The target is a transcription factor domain-containing protein from Fusarium, possibly shown here as a single domain.

Target sequence: MTLSDEIRRVVIRGNNLKIPGAANLRLSYLTVRLLLQRIELEAEKRVRDTGDSRLLNRYMQARRTAEDILILTQELQPEHLADCWLPSSAFAFSTTVSFLLRCALETENSTAGLVQSSSLKIASDLLSALREHKEKHAWDLGDICLAQHADVVEKLRAMTPPEDPSAEEALDFSSFAMAEPSYLDQLFPSLWDPLQNVW

Starting minibinder sequence: DEELKKKMEKLDKKLMELLKEATELFKELKDEDDDDDDDDDDDDEDEELDERLEELIKELEEFYEGLIELFKEAIEEEKKQ

In silico complex, binder last:
Amino acid sequence: MTLSDEIRRVVIRGNNLKIPGAANLRLSYLTVRLLLQRIELEAEKRVRDTGDSRLLNRYMQARRTAEDILILTQELQPEHLADCWLPSSAFAFSTTVSFLLRCALETENSTAGLVQSSSLKIASDLLSALREHKEKHAWDLGDICLAQHADVVEKLRAMTPPEDPSAEEALDFSSFAMAEPSYLDQLFPSLWDPLQNVW
Amino acid sequence: DEELKKKMEKLDKKLMELLKEATELFKELKDEDDDDDDDDDDDDEDEELDERLEELIKELEEFYEGLIELFKEAIEEEKKQ
């Protein structure tokens, strides 16, 4: 059974804990929630009767959790940044951006939609928040996430939609005529493996 | 305070294990879609993957409950101090 929304709000937004590691606990909570939502989404994809609107609902619910991670990160104060942060926290940010990129790719039908998607915007804002904490406070927890995703997210947001979407669609599908999932991994590496680049 | 830190370290190790297990499962789900055209084994392999998905959901829900209990301990510790 999942937590009620009331408990979730207390853990995420309404509780200003002063003890060491409280911000880390909040991040761990959101990370596990996102991971559970992602696994449930993959399980639902395997059901033959699943409709596109149900899958979209699942993506939107998980996107909300990712947005809560962004909000938590943006609201971290210097006293939180000076706190104790455990290794899993570094991968929490990376797995969040990986999900957001997958969400954008699976819920948008066009380059214009992708460039303007909420998922890509949240990912970009999270990377910006991590970069700011690094630059202003030498907080290095975002380094893995920035190394894995900053270039891809910047390139995607800098893309100019073609004036003729039909021409892009034809070119893209011609390039991906034997569309292989491994090609998408080459373009967006390690979306599924937050630990892959630690080693 | 020291006890809470030790519990957080245990929690962190378990979360890393769960992330690794989920990542391996996601890779296996992806690999099945990419290369597996062997019709003879599809039903059995699908059942095994579905069972692994359900087991991982159960492990994550148990971890989640443990995290909530640790959070409650942290709130009580702050109240005492």

All structures and binding effects described here are inferred by computation, not observed in experiments.

## Mutant 1: Phe26Met

Phe26Met is predicted to be unfavorable for binding compared with the starting design, which serves as the first reference. In the binder's first helix, Phe26 lies against the target's Leu35, Arg38, Ile39 and Glu42. The narrower methionine loses Leu35, and probably offers nothing to make up for it. Elsewhere, binder Lys30 comes near the like-charged target Arg102, and binder Ile57 and Glu78 part from target Ile39 and Leu17. Phe26 stays.

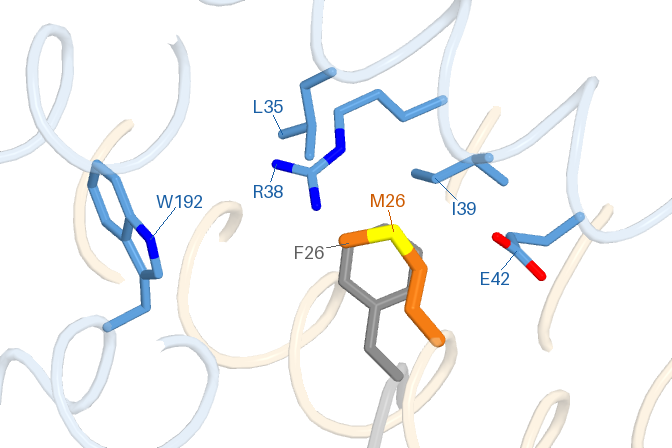
Phe26Met near target Leu35, Arg38, Ile39 and Glu42, with the old side chain in gray, the new one in orange and target residues in blue. Only one of the repeated predictions is pictured each time, with dashes for its possible hydrogen bonds; the text goes by what most predictions agree on, which may be fewer bonds.

## Mutant 2: Lys5Met

For Lys5Met, the computed binding outlook is positive. Lys5, near the start of the binder's first helix, has no lasting contact with the target, whereas methionine settles against target Cys84. Binder Glu9 and Leu60 also gain target Leu86 and Ile39, though binder Leu49 leaves target Arg46. A flexible nonpolar side chain plausibly suits this edge of the interface better than a charged one. This mutant becomes the reference.

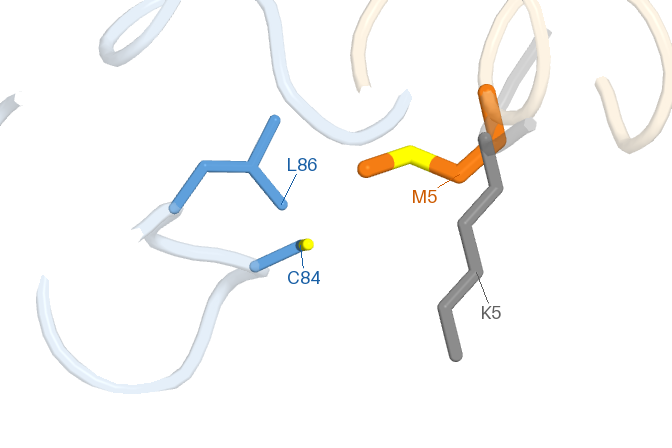
Lys5Met beside target Cys84 and Leu86.

## Mutant 3: Glu9Phe

If the binder acquires Glu9Phe, the complex is expected to be about as stable as before. Glu9, one turn along from Met5, already touches target Leu86, and phenylalanine does the same without finding another partner. The carbon stem of glutamate may supply all the contact this spot needs. The edit is not kept.

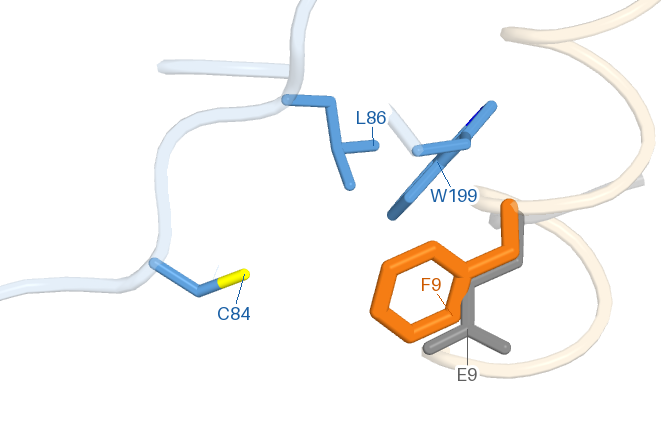
Glu9Phe with target Cys84, Leu86 and Trp199.

## Mutant 4: Asp12Gln

With Asp12Gln, the binder is predicted to hold the target more tightly. Asp12, in the first helix, touches target Leu86 and hydrogen-bonds to the side chain and backbone of target Ser88. Glutamine keeps Leu86 but turns to the target helix carrying Leu25 and Ser28, resting against the former and hydrogen-bonding to the latter.

The pose shifts as well. Binder Met8 gains target Ile19 and Ala22, and binder Leu11 gains target Leu25, while binder Met5, Glu9 and Leu15 leave target Cys84, Leu86 and Ser88, respectively. The longer, neutral side chain likely helps because it can lie along a leucine and still offer a polar tip. This mutant is the new reference.

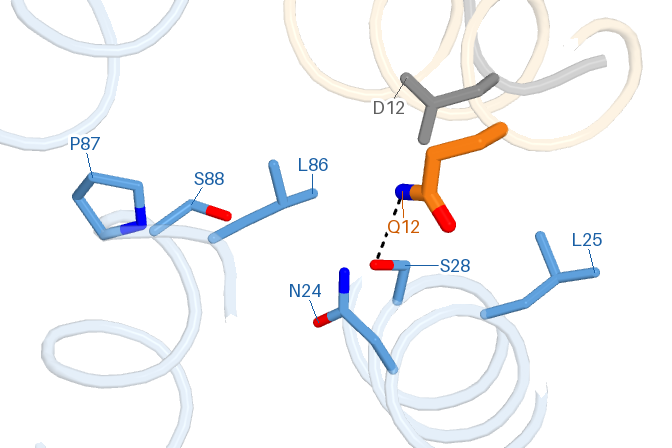
Asp12Gln among target Leu25, Ser28, Leu86 and Ser88.

## Mutant 5: Met8Leu

The Met8Leu mutant's modelled grip on the target is far looser than the reference's. Met8 reaches from the first helix to target Ile19, Gly21 and Ala22, where a loop runs into a helix. Leucine retains only Ile19. Binder Gln12 also loses target Ser28 and Leu86, and binder Leu15 loses target Leu25. In this particular setting, the branched side chain appears to unsettle the neighboring turns of the binder helix. Met8 stays.

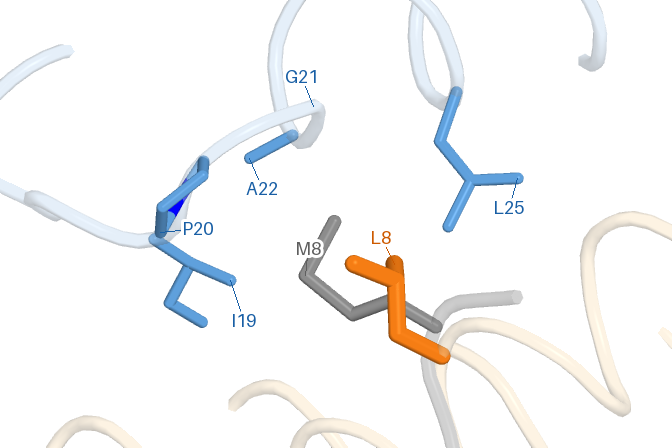
Met8Leu next to target Ile19, Gly21 and Ala22.

## Mutant 6: Leu56Ala/Phe71Leu

With Leu56Ala/Phe71Leu, the complex seems more loosely bound in the prediction. Both edits shrink side chains in the binder's second helix. Ala56 still touches target Leu36, but Leu71 keeps only target Val11, giving up the Leu17 and Arg26 that phenylalanine reaches. Binder Met5, Met8 and Gln12 lose contacts too, including the hydrogen bond to target Ser28. Losing the ring is a plausible cause, although the two edits cannot be separated. Neither is kept.

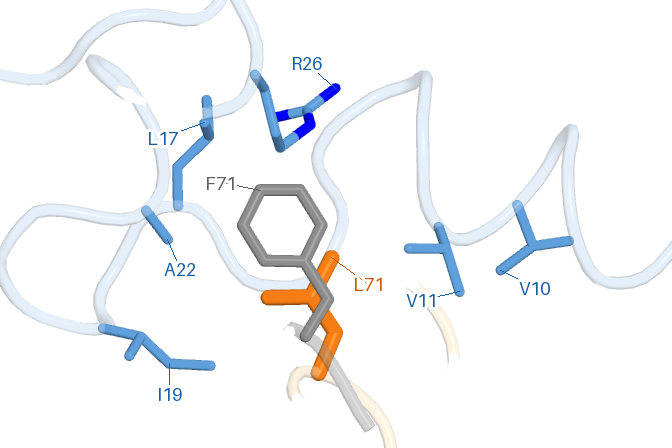
Phe71Leu with target Val11, Leu17 and Arg26.

## Mutant 7: Leu11Phe/Phe71Gln

Leu11Phe/Phe71Gln is computed to have an unfavorable effect on binding. In the first helix, Phe11 meets target Leu25 just as leucine does. In the second, Gln71 only grazes the target around Val11, Asn15 and Arg26, and binder Met8 comes away from target Ile19 and Gly21. A polar amide is probably a poor substitute for a ring between nonpolar side chains, but Phe11 may share the blame. The reference is unchanged.

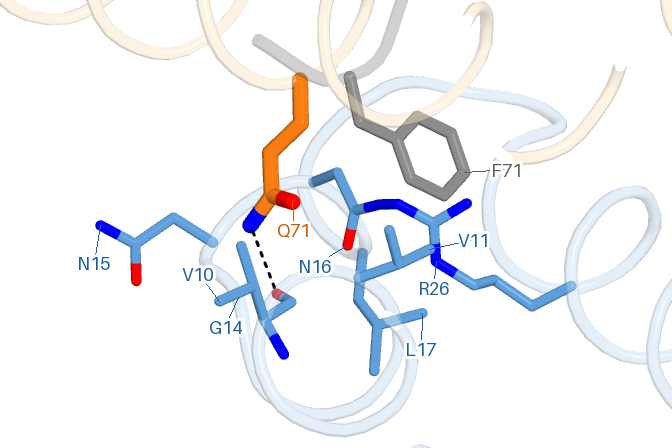
Phe71Gln near target Val11, Asn15, Leu17 and Arg26.

## Mutant 8: Leu29Lys

The predicted binding outlook for Leu29Lys is strongly negative. Leu29, late in the first helix, leans on target Glu42 and Arg46. Lysine instead touches target Ile39 and brings its positive charge close to Arg46, so repulsion is a likely contributor. Binder Gln12 and Met16 lose target Ser28 and Leu86, and a new contact between binder Leu19 and target Trp192 does not appear to compensate. Leu29 stays.

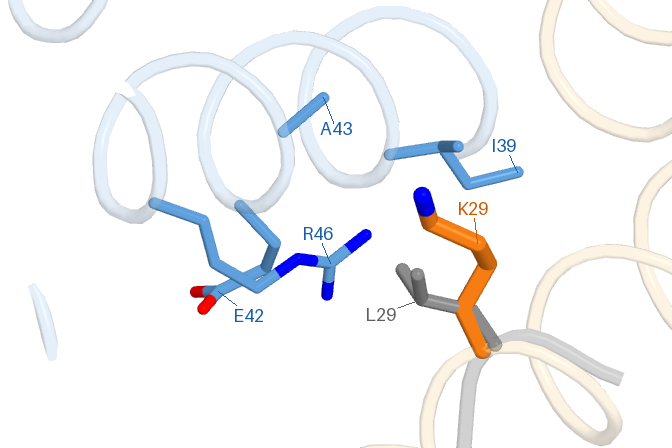
Leu29Lys beside target Ile39, Glu42 and Arg46.

## Mutant 9: Glu24Arg

Assuming the binder takes on Glu24Arg, the modelled complex is roughly as stable as the reference. Neither side chain at this first-helix position engages the target steadily, which probably explains why reversing the charge matters so little. Elsewhere, binder Tyr64 trades target Val11 for Arg8. The edit is not carried forward.

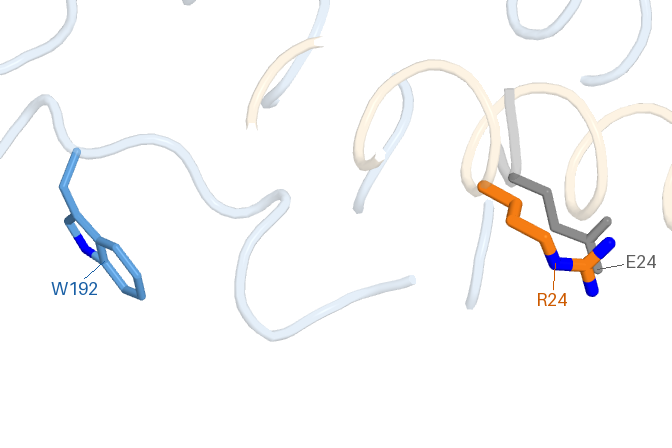
Glu24Arg with target Trp192.

## Mutant 10: Glu24Gln

Once Glu24Gln is adopted, the binder is expected to bind much as before. Glutamine also finds no steady partner, and binder Lys30 moves near the like-charged target Arg102 at no evident cost. Negative, positive and neutral side chains thus fare alike at binder position 24. Glu24 stays.

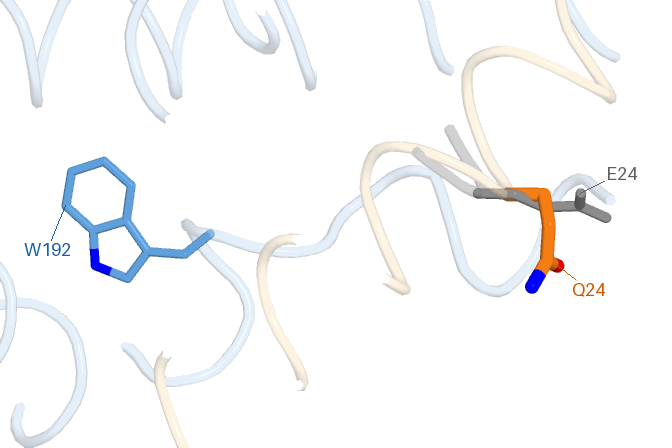
Glu24Gln with target Trp192.

## Mutant 11: Leu53Val

The Leu53Val mutant's predicted hold on the target is much weaker. Leu53, in the second helix, sits against target Ile39 and Glu40, which the shorter valine scarcely reaches. Far along the interface, binder Leu11 and Leu15 both lose target Leu25. The site seems to need leucine's length, and valine's lower preference for helices may add to the loss. Leu53 stays.

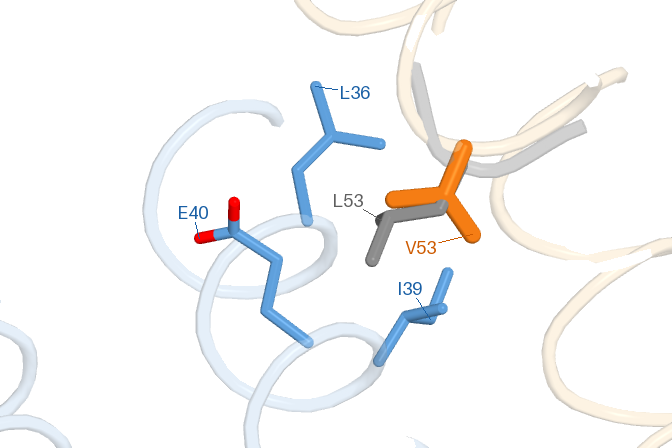
Leu53Val facing target Leu36, Ile39 and Glu40.

## Mutant 12: Phe26Met/Phe71His

With Phe26Met/Phe71His, the computed complex looks far more loosely bound. Binder Met26 keeps target Ile39 but exchanges Leu35 and Arg38 for Glu42 and Trp192. Binder His71 retains target Val11, Leu17 and Arg26, though its ring is smaller and more polar. Binder Gln12, Met16 and Tyr64 lose target Ser28, Leu86 and Val11, respectively. Phe26Met alone is unfavorable on an earlier reference, so it may contribute here, while histidine's share is unknown. Neither edit is kept.

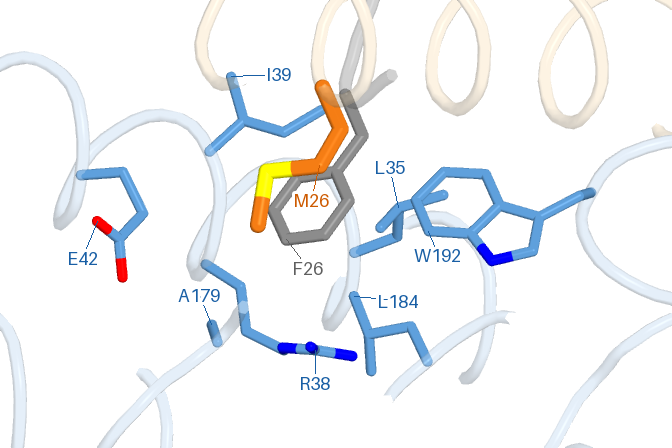
Phe26Met among target Leu35, Arg38, Ile39, Glu42 and Trp192.

## Mutant 13: Thr23Ile/Tyr64Glu

Thr23Ile/Tyr64Glu is predicted to be favorable for binding. In the first helix, Thr23 only brushes target Leu35, while the larger, nonpolar isoleucine makes full contact. In the second, Tyr64 rests on target Val11 and Tyr29. Glutamate lies against target Ile7 and Tyr29, hydrogen-bonds to Tyr29 and forms a salt bridge with target Arg33.

Binder Gln12 adds a hydrogen bond to the backbone of target Leu25, and binder Ile57 and Ile68 reach target Met1 and Glu6. Binder Leu11 and Phe63 lose target Leu25 and Tyr29. Each edit suits its surroundings chemically, so either or both could explain the gain. The pair is carried into the new reference.

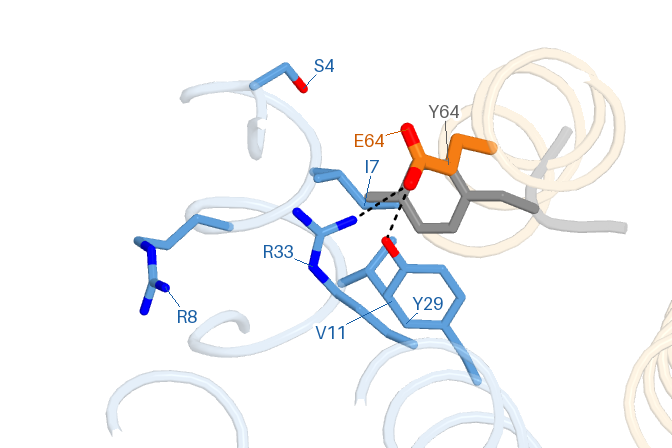
Tyr64Glu with target Ile7, Val11, Tyr29 and Arg33.

## Mutant 14: Lys7Arg/Met8Leu

For Lys7Arg/Met8Leu, the modelled binding outlook is neutral. Binder position 7 has no steady target contact with either side chain. This time Leu8 keeps methionine's partners, target Gly21 and Ala22, and adds Ile19 and Leu25. Binder Gln12 gains a hydrogen bond to target Asn24, while binder Phe71 and Ile75 lose target Leu25 and Asn15. Set beside mutant 5, this suggests that leucine's fit depends on context, whether the changed reference or the accompanying Arg7. The edits are not kept.

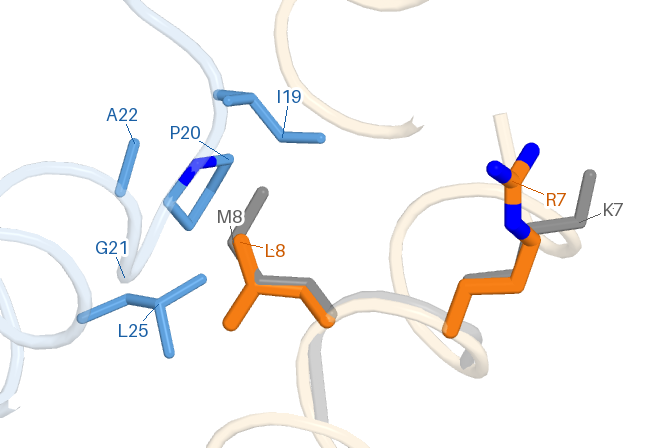
Lys7Arg/Met8Leu near target Ile19, Gly21, Ala22 and Leu25, with the old binder laid onto the new pose.

## Mutant 15: Phe26Asp

If the binder acquires Phe26Asp, the complex is predicted to remain about as stable. Aspartate loses target Leu35 but keeps Ile39 and forms a salt bridge with target Arg38. That pairing, which methionine cannot make, may offset the missing ring. Binder Lys13, Ile75 and Glu77 also gain target Trp199, Leu17 and Ile19, while binder Leu29 leaves target Glu42. The reference keeps Phe26.

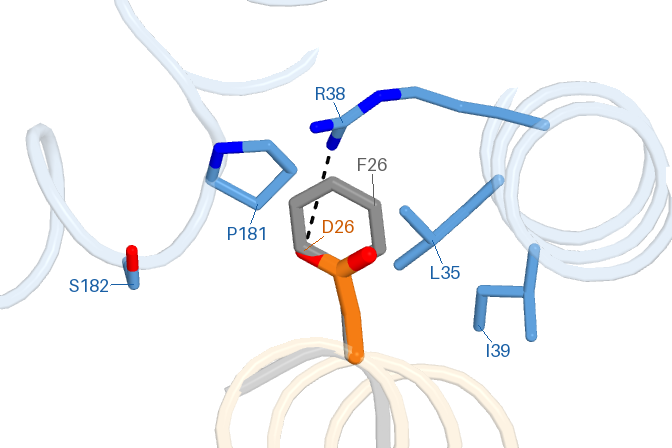
Phe26Asp beside target Leu35, Arg38 and Ile39, with the old binder laid onto the new pose.

## Mutant 16: Lys27Met

With Lys27Met in place, the binder is expected to hold the target about as well as before. In the reference, this first-helix lysine has no lasting target partner. Methionine reaches target Phe188, but the new nonpolar contact brings no clear gain, perhaps because it is peripheral. Lys27 stays.

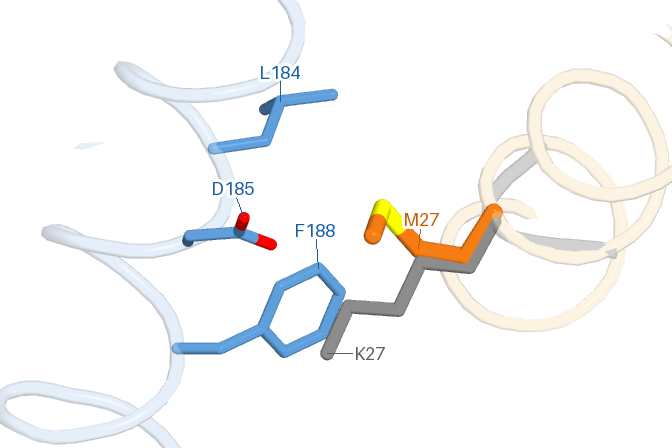
Lys27Met near target Leu184, Asp185 and Phe188, with the old binder laid onto the new pose.

## Mutant 17: Lys6Arg

The Lys6Arg mutant's computed grip is essentially no tighter or looser than the reference's. The edit preserves a positive charge early in the first helix, and neither side chain makes steady contact with the target. It is not kept.

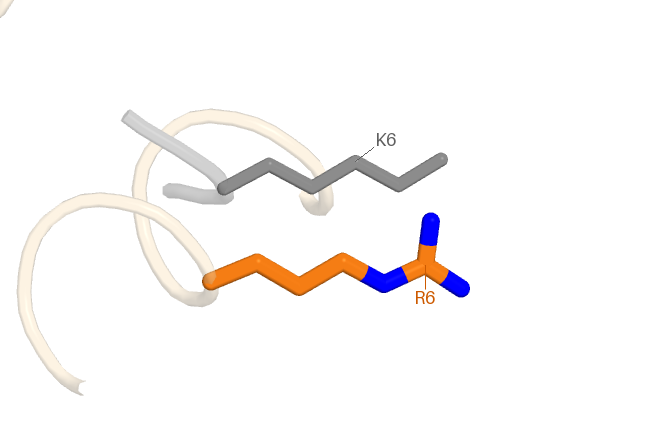
Lys6Arg, with no target residue close enough to be drawn.

## The resulting design

The best design is mutant 13, which carries Lys5Met/Asp12Gln/Thr23Ile/Tyr64Glu. It is predicted to bind far better than the starting design, and its interface is modelled with confidence.

Final sequence: DEELMKKMEKLQKKLMELLKEAIELFKELKDEDDDDDDDDDDDDEDEELDERLEELIKELEEFEEGLIELFKEAIEEEKKQ

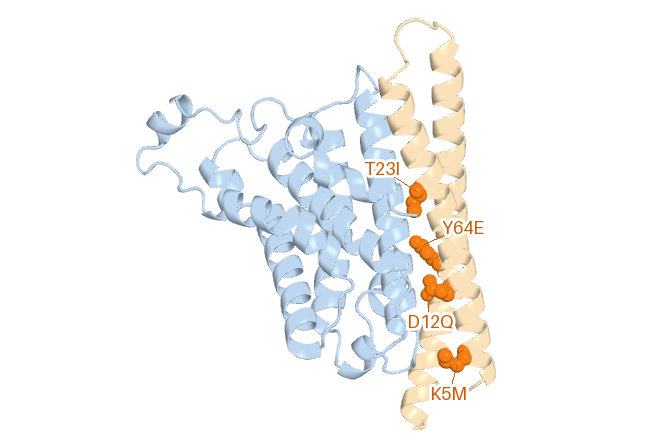
The whole final complex, with the target in pale blue, the binder in pale orange and the side chains that differ from the start as orange spheres.

## What the target wants

The predictions favor two binder helices that lay nonpolar side chains along the target helix from Leu25 to Ile39. Binder Leu15, Leu19, Ile23, Leu56, Leu60 and Leu67 all meet this stretch, though none is tested alone. The clearest requirements are leucine's reach at binder position 53, against target Ile39 and Glu40, and an uncharged residue such as leucine at 29. Phenylalanine appears preferable at 71, among target Val11, Leu17, Leu25 and Arg26: every mutant replacing it is predicted to bind worse, but each carries a second edit.

Near the binder's N-terminus, methionine is favored at 5, where it ends up against target Pro20, and is the more dependable choice at 8, over target Gly21 and Ala22. Polar side chains are favored where they have specific partners. Binder Gln12 hydrogen-bonds to target Ser28 and the Leu25 backbone, and binder Glu64, introduced together with Ile23, pairs with target Tyr29 and Arg33. Binder position 26 accepts either a ring against target Leu35 or an aspartate paired with target Arg38.

The predictions argue against a positive charge near target Arg46, which binder Glu32 and Asp46 engage through salt bridges. They also disfavor shortening binder Leu53, using methionine at 26 and, less certainly, putting smaller or more polar residues at 71. The edits tried at binder positions 6, 9, 24 and 27 make little difference to predicted binding.